Side-chain changes in a minibinder against a cupin

A tryptophan on a β-strand marks the binding site of this cupin from Chloroflexota, with a leucine and a proline nearby. The binder is a helical protein of 63 residues. All structures and binding effects described here are predictions, unmeasured and possibly mistaken.

Target sequence: MAERIYDKYFLHDDRSEPKANDYTSLNSLPPFPEIASPQTYFRGAPALPGASANIGWQVFTDPVCWETIPHVHKYDEFLIFLGGELPDLCGSFDAEVDLWMGKELEKHTIDSTTVVYIPKGVWHCPLNFRVINKPVLFHALYLGPTLDAVRMEDFDEAGFDFEGPVNLRTFNIPKK

Starting binder: MTPEERYFVLILEIFAENGRGNPKSPYFKKALRIARYVIENGSPEDREEARKILEELEEKLAA

In silico complex, binder last:
């Protein structure tokens, strides 16, 4: 038995140096200055052929405006905000996170363990981790084979580049 | 106010808050740039908001 039938469904951390733009592996990117922990990404079909999901894992320990520019996707997305203190991850949430939804900029404050459903076609962000008293375990689940986004056009025309901690903006994003 | 103008004021408010008290913060520096942009290009209401924020940021810079 030289070959195992189901090995092709397991994407293991290969313990190599993290590589930007390597969509075929399970990446742990180094922390940005605004984020205290590494970021881990599963990039979908490039990493596991046939998969229709992208998943991000981040731990936020310090306030940061994450995903600054409003944008929209062609597949459904879920954002998961979980407390970061054992043994009660759900009940230990102690932060204030603001998420703006729609082009209407409807502000929603998250101050407990929360799941947000963002249907395809719904504009969202900024996402601002405004107050963090205990770590927030943040996950993004995007139900598509590859990650795409369309940014708000007027933001690009103004010449501001807020792509700092945004790690996924440049691949598969249409340019106008 | 257009939705796009509201986004710039919103980002300004967020960055000014995140950078408050630290002129070396990237948020502080970006807030200064956004405030000046809104003052030059925004509606009268947005310009007034941006001027107040810019004034606060410039006080911290001078200290």
């Amino acid at each position: 038995m030289a070959e195992r039938i189901y090995d092709k469904y397991f994407l293991h951390d290969d313990r190599s140096e993290p590589k930007a733009n390597d969509y075929t592996s399970l990446n742990s990117l180094p922390p940005f200055p605004e984020i205290a922990s590494p970021q881990t990404y599963f990039r979908g079909a490039p990493a596991l052929p046939g998969a229709s999901a992208n998943i991000g894992w981040q731990v936020f320990t310090d306030p940061v405006c994450w995903e600054t520019i409003p944008h929209v996707h062609k597949y459904d997305e879920f954002l998961i905000f979980l407390g970061g203190e054992l043994p009660d991850l759900c009940g230990s949430f102690d932060a204030e996170v603001d998420l703006w939804m729609g082009k209407e900029l409807e502000k929603h404050t998250i101050d407990s363990t929360t799941v947000v459903y963002i249907p395809k076609g719904v504009w969202h962000c900024p996402l601002n981790f405004r107050v963090i008293n205990k770590p927030v375990l943040f996950h993004a689940l995007y139900l598509g084979p590859t990650l795409d986004a369309v940014r708000m056009e007027d933001f690009d025309e103004a010449g501001f580049d807020f792509e700092g901690p945004v790690n996924l903006r440049t691949f598969n994003i249409p340019k106008k | 106010m257009t939705p796009e103008e509201r986004y710039f004021v919103l980002i300004l408010e967020i960055f000014a808050e995140n950078g408050r008290g630290n002129p070396k913060s990237p948020y502080f520096k970006k807030a200064l740039r956004i405030a000046r942009y809104v003052i030059e290009n925004g509606s009268p209401e947005d310009r007034e908001e941006a001027r107040k924020i810019l004034e606060e940021l410039e006080e911290k810079l001078a200290a």

At the start, the binder's first helix lays Leu10 and Ile14 against that tryptophan, target Trp100. Binder Tyr7, Phe8, Ile11 and Phe15 extend the contact across target Thr68, Pro70, Phe155, Phe160 and Phe162, and the second helix also reaches Phe160. Mutations always refer to the binder.

(1) The variant with F8Y and L10E underperforms the starting design in silico. Phe8 had rested on target Phe155, Ala158 and Phe160, and Leu10 on Trp100, Leu105 and Pro126. The variant cannot be placed reliably, but burying a glutamate among nonpolar groups is a likely cost.

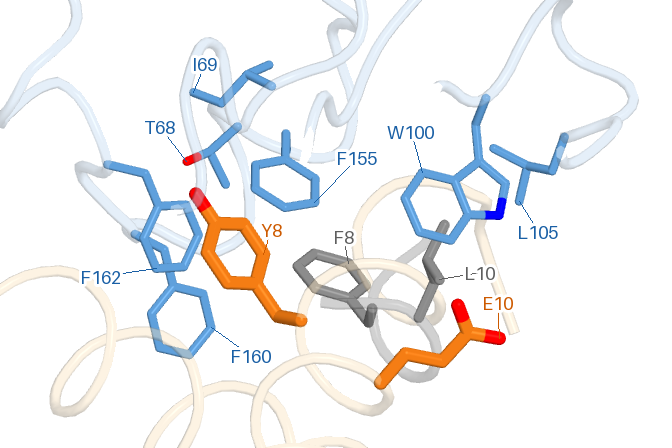
F8Y and L10E overlaid on the earlier pose near target Trp100, Leu105 and Phe155, with old side chains gray, new ones orange and target residues blue. These views use one predicted model apiece and draw its polar contacts as dashes; only those that persist from model to model count as bonds in the text.

(2) F8L with F15Q also underperforms, leaving the binding mode uncertain. Both mutations remove first-helix aromatic rings, including the one covering target Cys65, Thr68 and Phe162. A smaller leucine and a polar glutamine may cover these surfaces less well.

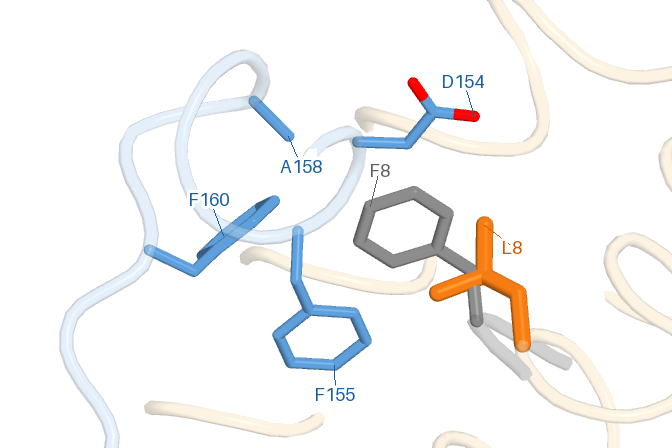
F8L overlaid on the earlier pose beside target Phe155, Ala158 and Phe160.

(3) Pairing Y7Q with F15P gives a variant that underperforms in silico. No dependable complex emerges. Glutamine removes the ring that lay against target Pro70, Met152 and Phe155, while proline probably disrupts the first helix.

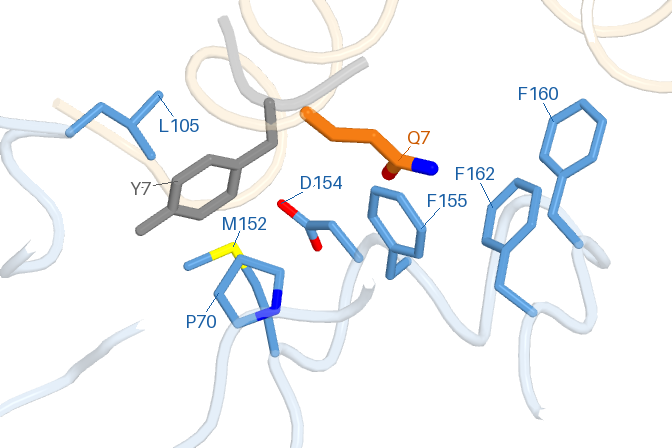
Y7Q overlaid on the earlier pose near target Pro70, Met152 and Phe155.

(4) With P3G, R6K and L10I, the variant performs on a par with the starting design, which is retained. Gly3, like the proline, only grazes the target. Lys6 adds hydrogen bonds to the backbone of target Glu104 and Leu105. Ile10 keeps Trp100 and Leu105 but loses Pro126, and binder Phe15 leaves Cys65. Gains and losses may cancel.

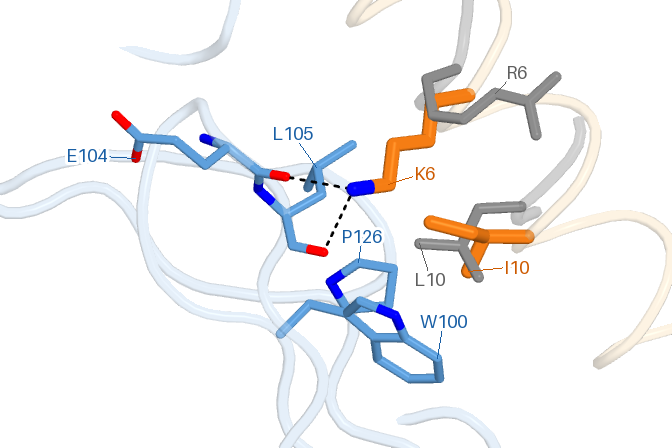
L10I and R6K beside target Trp100, Glu104, Leu105 and Pro126.

(5) L10P and F15Y together underperform in silico, with no reliable placement. Proline lacks the backbone NH that a helix needs, and it replaces a leucine resting on target Trp100. That could suffice, so the effect of the hydroxyl added near Cys65 remains unknown.

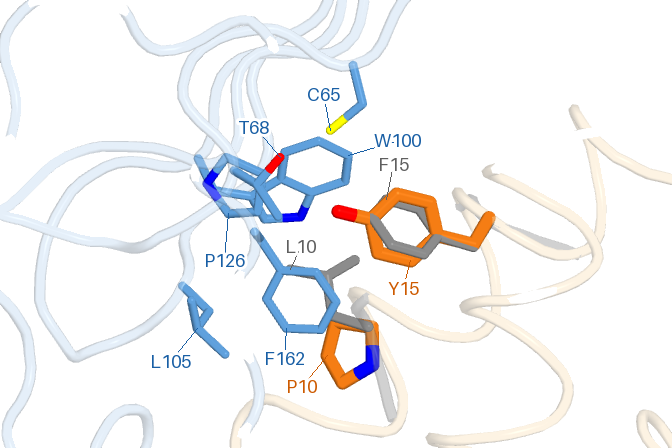
F15Y and L10P overlaid on the earlier pose near target Cys65, Thr68 and Trp100.

(6) The combination of E4K, Y7W and N18H outperforms the starting design by a large margin in silico and becomes the best design so far. Glu4 had sat near the like-charged target Asp154, whereas Lys4 lies against Glu153. Trp7 retains Pro70 and Phe155, trades Met152 for Thr68, Ile69, Pro126 and Phe162, and hydrogen-bonds to the Thr68 backbone. His18 preserves the hydrogen bond to Asn128 and adds Pro63 and Val64. Broader packing and relief of repulsion plausibly both contribute.

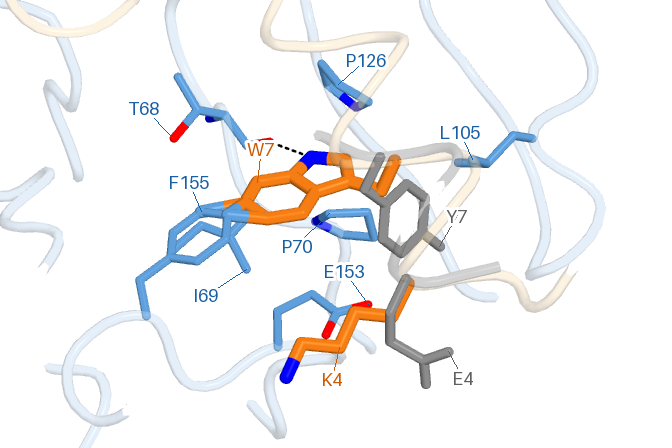
Y7W and E4K among target Thr68, Ile69, Pro70, Pro126 and Glu153.

(7) P3E with W7Q underperforms the best design so far by a wide margin. The binder shifts, and residue 3 moves from target Met152 to Lys103. Gln7 touches only Pro70 and Met152, without the backbone hydrogen bond, and binder Ile11 loses Thr68. Glutamine appears too small and polar to replace the indole.

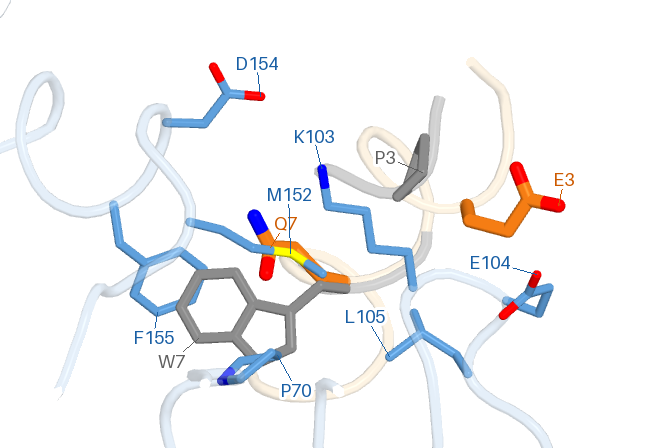
W7Q and P3E near target Pro70, Lys103 and Met152.

(8) A variant carrying R6K, I11G and R33Q underperforms in silico. Lys6 keeps the hydrogen bond to target Glu104, but Gly11 gives up Thr68 and Pro126, and Gln33 gives up Gly159 and Phe160. The binder moves, gaining contact with Phe171 while its Phe15 and Ile34 lose contacts. Since R6K was tolerated in variant 4, the other two mutations are likelier causes.

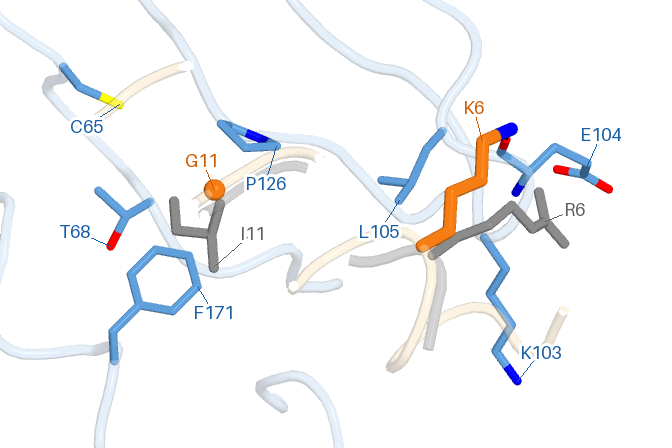
R6K and I11G near target Thr68, Glu104, Pro126 and Phe171.

(9) W7E plus E17D underperforms severely, and the model settles on no clear complex. Binder Glu17 had only brushed target Arg130, whereas Trp7 contacted a broad, largely nonpolar patch. Exchanging that ring for a carboxylate probably accounts for most of the decline.

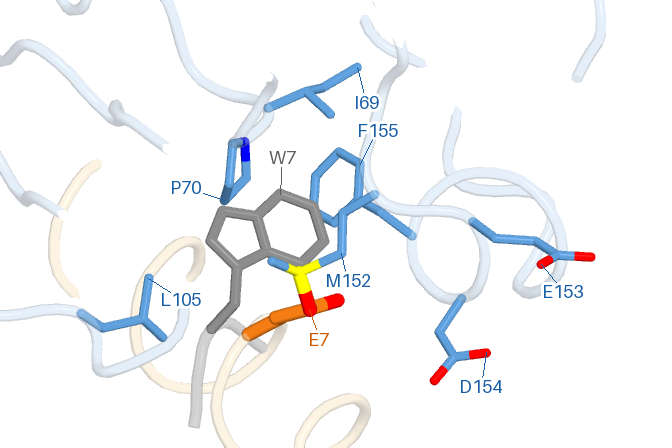
W7E near target Ile69, Pro70, Met152 and Phe155.

(10) Introducing L10M, Y27W and Y37Q yields a variant that greatly underperforms in silico. The mutations alter the packing on target Trp100 and Pro126, remove the hydroxyl bonded to the Cys65 backbone, and take a ring off Ala158 and Phe160. Without a trustworthy complex, their effects cannot be separated.

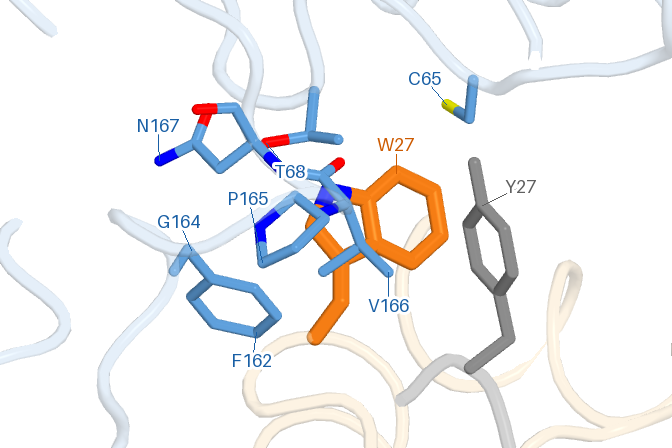
Y27W overlaid on the earlier pose near target Cys65, Thr68 and Phe162.

(11) F15V with R33M underperforms the best design so far. Val15 makes no lasting contact where phenylalanine reached target Cys65, Thr68 and Phe162, presumably because it is too short. Met33 loses the hydrogen bond to the Gly159 backbone and hardly meets Phe160. Binder Trp7 also loses its packing against Thr68.

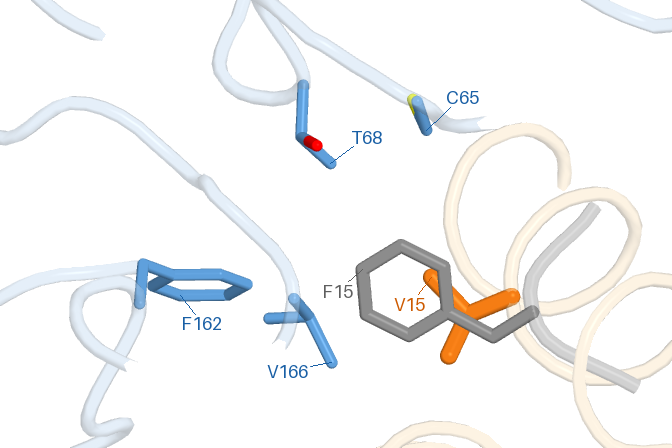
F15V near target Cys65, Thr68 and Phe162.

(12) Combining K4E, F8D and L10F produces a design that underperforms heavily in silico and has no credible placement. Glu4 returns a negative charge near target Glu153, Asp8 brings another to Phe155 and Phe160, and Phe10 may crowd Trp100. Any of these could contribute.

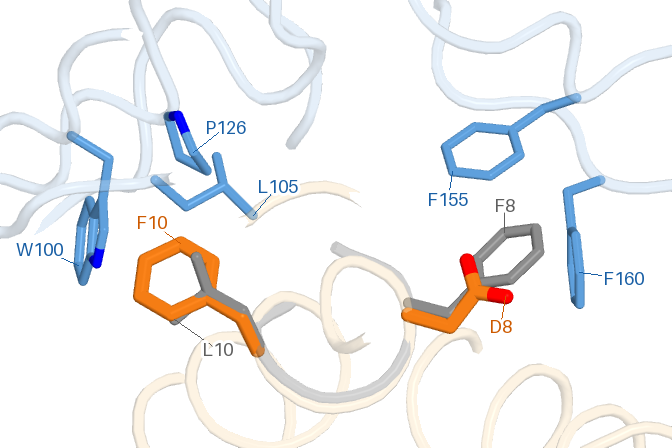
L10F and F8D overlaid on the earlier pose near target Trp100, Phe155 and Phe160.

(13) L10I with I11M outperforms the best design so far in silico and replaces it. Ile10 stays on target Trp100 and exchanges Pro126 for Leu105. Met11 keeps Thr68 and Pro126 and also reaches Phe171. The binder shifts, bringing Trp7 onto Met152 and Phe171, while Phe15 leaves Phe162 and Arg33 leaves Gly159 and Phe160. The longer, flexible methionine may suit this arrangement, although neither mutation is tested alone.

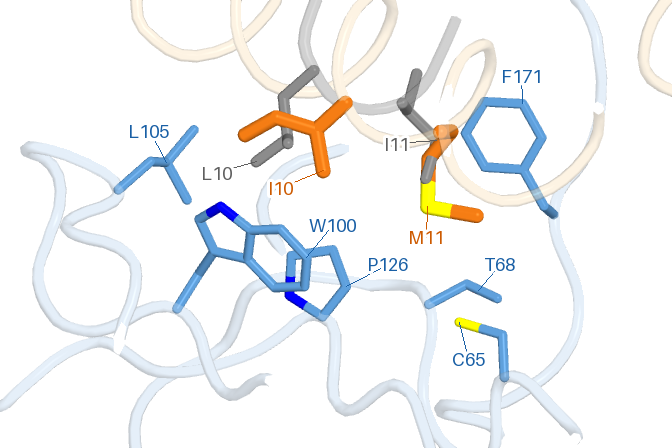
I11M and L10I among target Thr68, Trp100, Leu105, Pro126 and Phe171.

(14) I14T and Y37F leave in silico performance about level and are not carried forward. Thr14 keeps target Cys65 and Asn128 but loses Trp100 and Pro126. Tyr37 now lies on Ile173 and Pro174, of which Phe37 retains only the proline. The contacts do not explain why these losses cost so little.

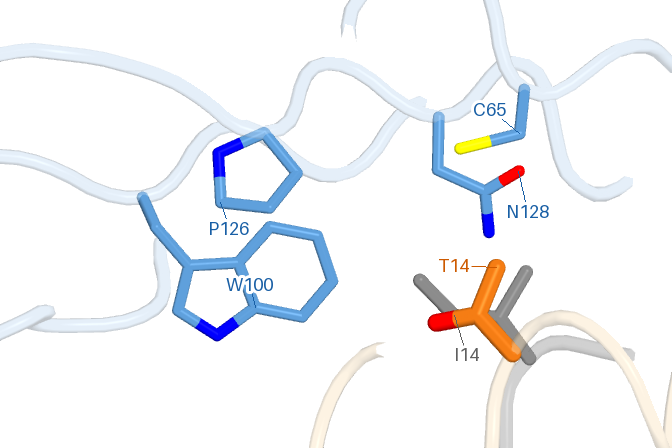
I14T near target Cys65, Trp100, Pro126 and Asn128.

(15) The variant with P3S and D46A outperforms the best design so far in silico, and both mutations are kept. Pro3 had only skimmed the target, whereas Ser3 hydrogen-bonds to the Lys103 backbone and rests on Met152. Residue 46, in the third helix, has no steady contact before or after. The new bond is the visible explanation, though alanine could also stabilize its helix.

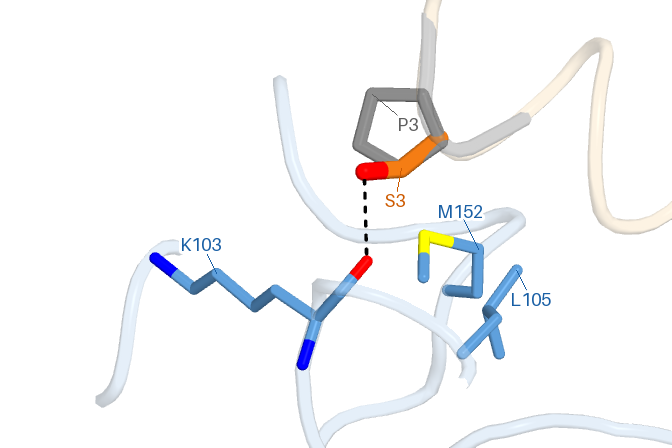
P3S beside target Lys103, Leu105 and Met152.

(16) F8Y with I39V roughly matches the best design so far, which stays unchanged. Tyr8 meets target Phe171 and Pro174 just as phenylalanine did, residue 39 remains off the interface, and binder Lys4 loses Met152. The hydroxyl thus seems tolerated, pointing toward L10E in variant 1, although the binder sat differently then.

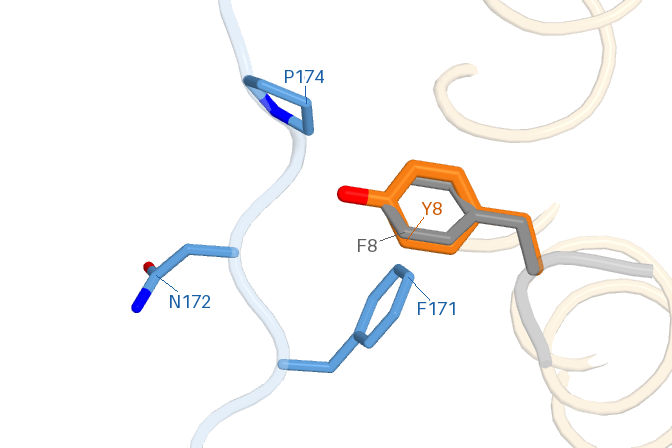
F8Y beside target Phe171, Asn172 and Pro174.

The best design overall is variant 15, which carries P3S, E4K, Y7W, L10I, I11M, N18H and D46A. It far outperforms the starting design in silico, and its interface is predicted with confidence.

Final binder: MTSKERWFVIMLEIFAEHGRGNPKSPYFKKALRIARYVIENGSPEAREEARKILEELEEKLAA

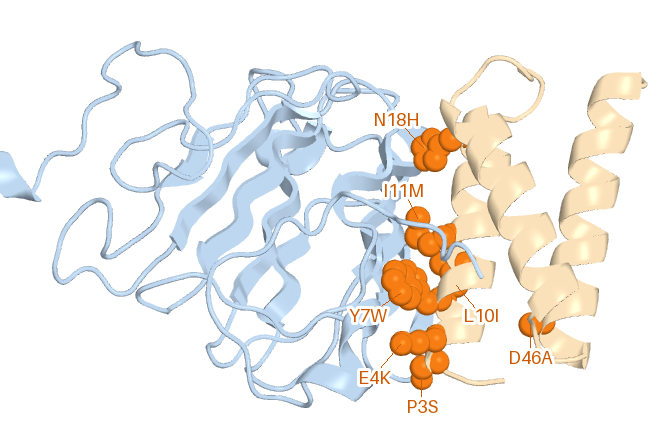
The final complex, with the target pale blue, the binder pale orange and side chains that differ from the start as orange spheres.

For this target, the predictions favor a helix with a nonpolar face and polar contacts at its ends. At its center, tryptophan at binder position 7 spans target Thr68, Ile69, Pro70, Pro126, Met152 and Phe171 and bonds to the Thr68 backbone. Leucine or isoleucine at 10 covers Trp100, methionine at 11 reaches Phe171, and aromatic rings at 8 and 15 also meet Phe171. Position 14 accepts isoleucine or threonine. At the ends, the favored design has serine at 3 and arginine at 6 bonding to the backbone of target residues 103 to 105, lysine at 4 beside Glu153, and histidine at 18 bonding to Asn128. Second-helix positions 33, 34 and 37 add packing around Phe171, Ile173 and Pro174.

The predictions disfavor acidic residues at 7, 8 and 10, glutamine at 7, proline in the middle of the first helix, and much smaller side chains at 11 or 15. These preferences are inferred from mutations made in combination.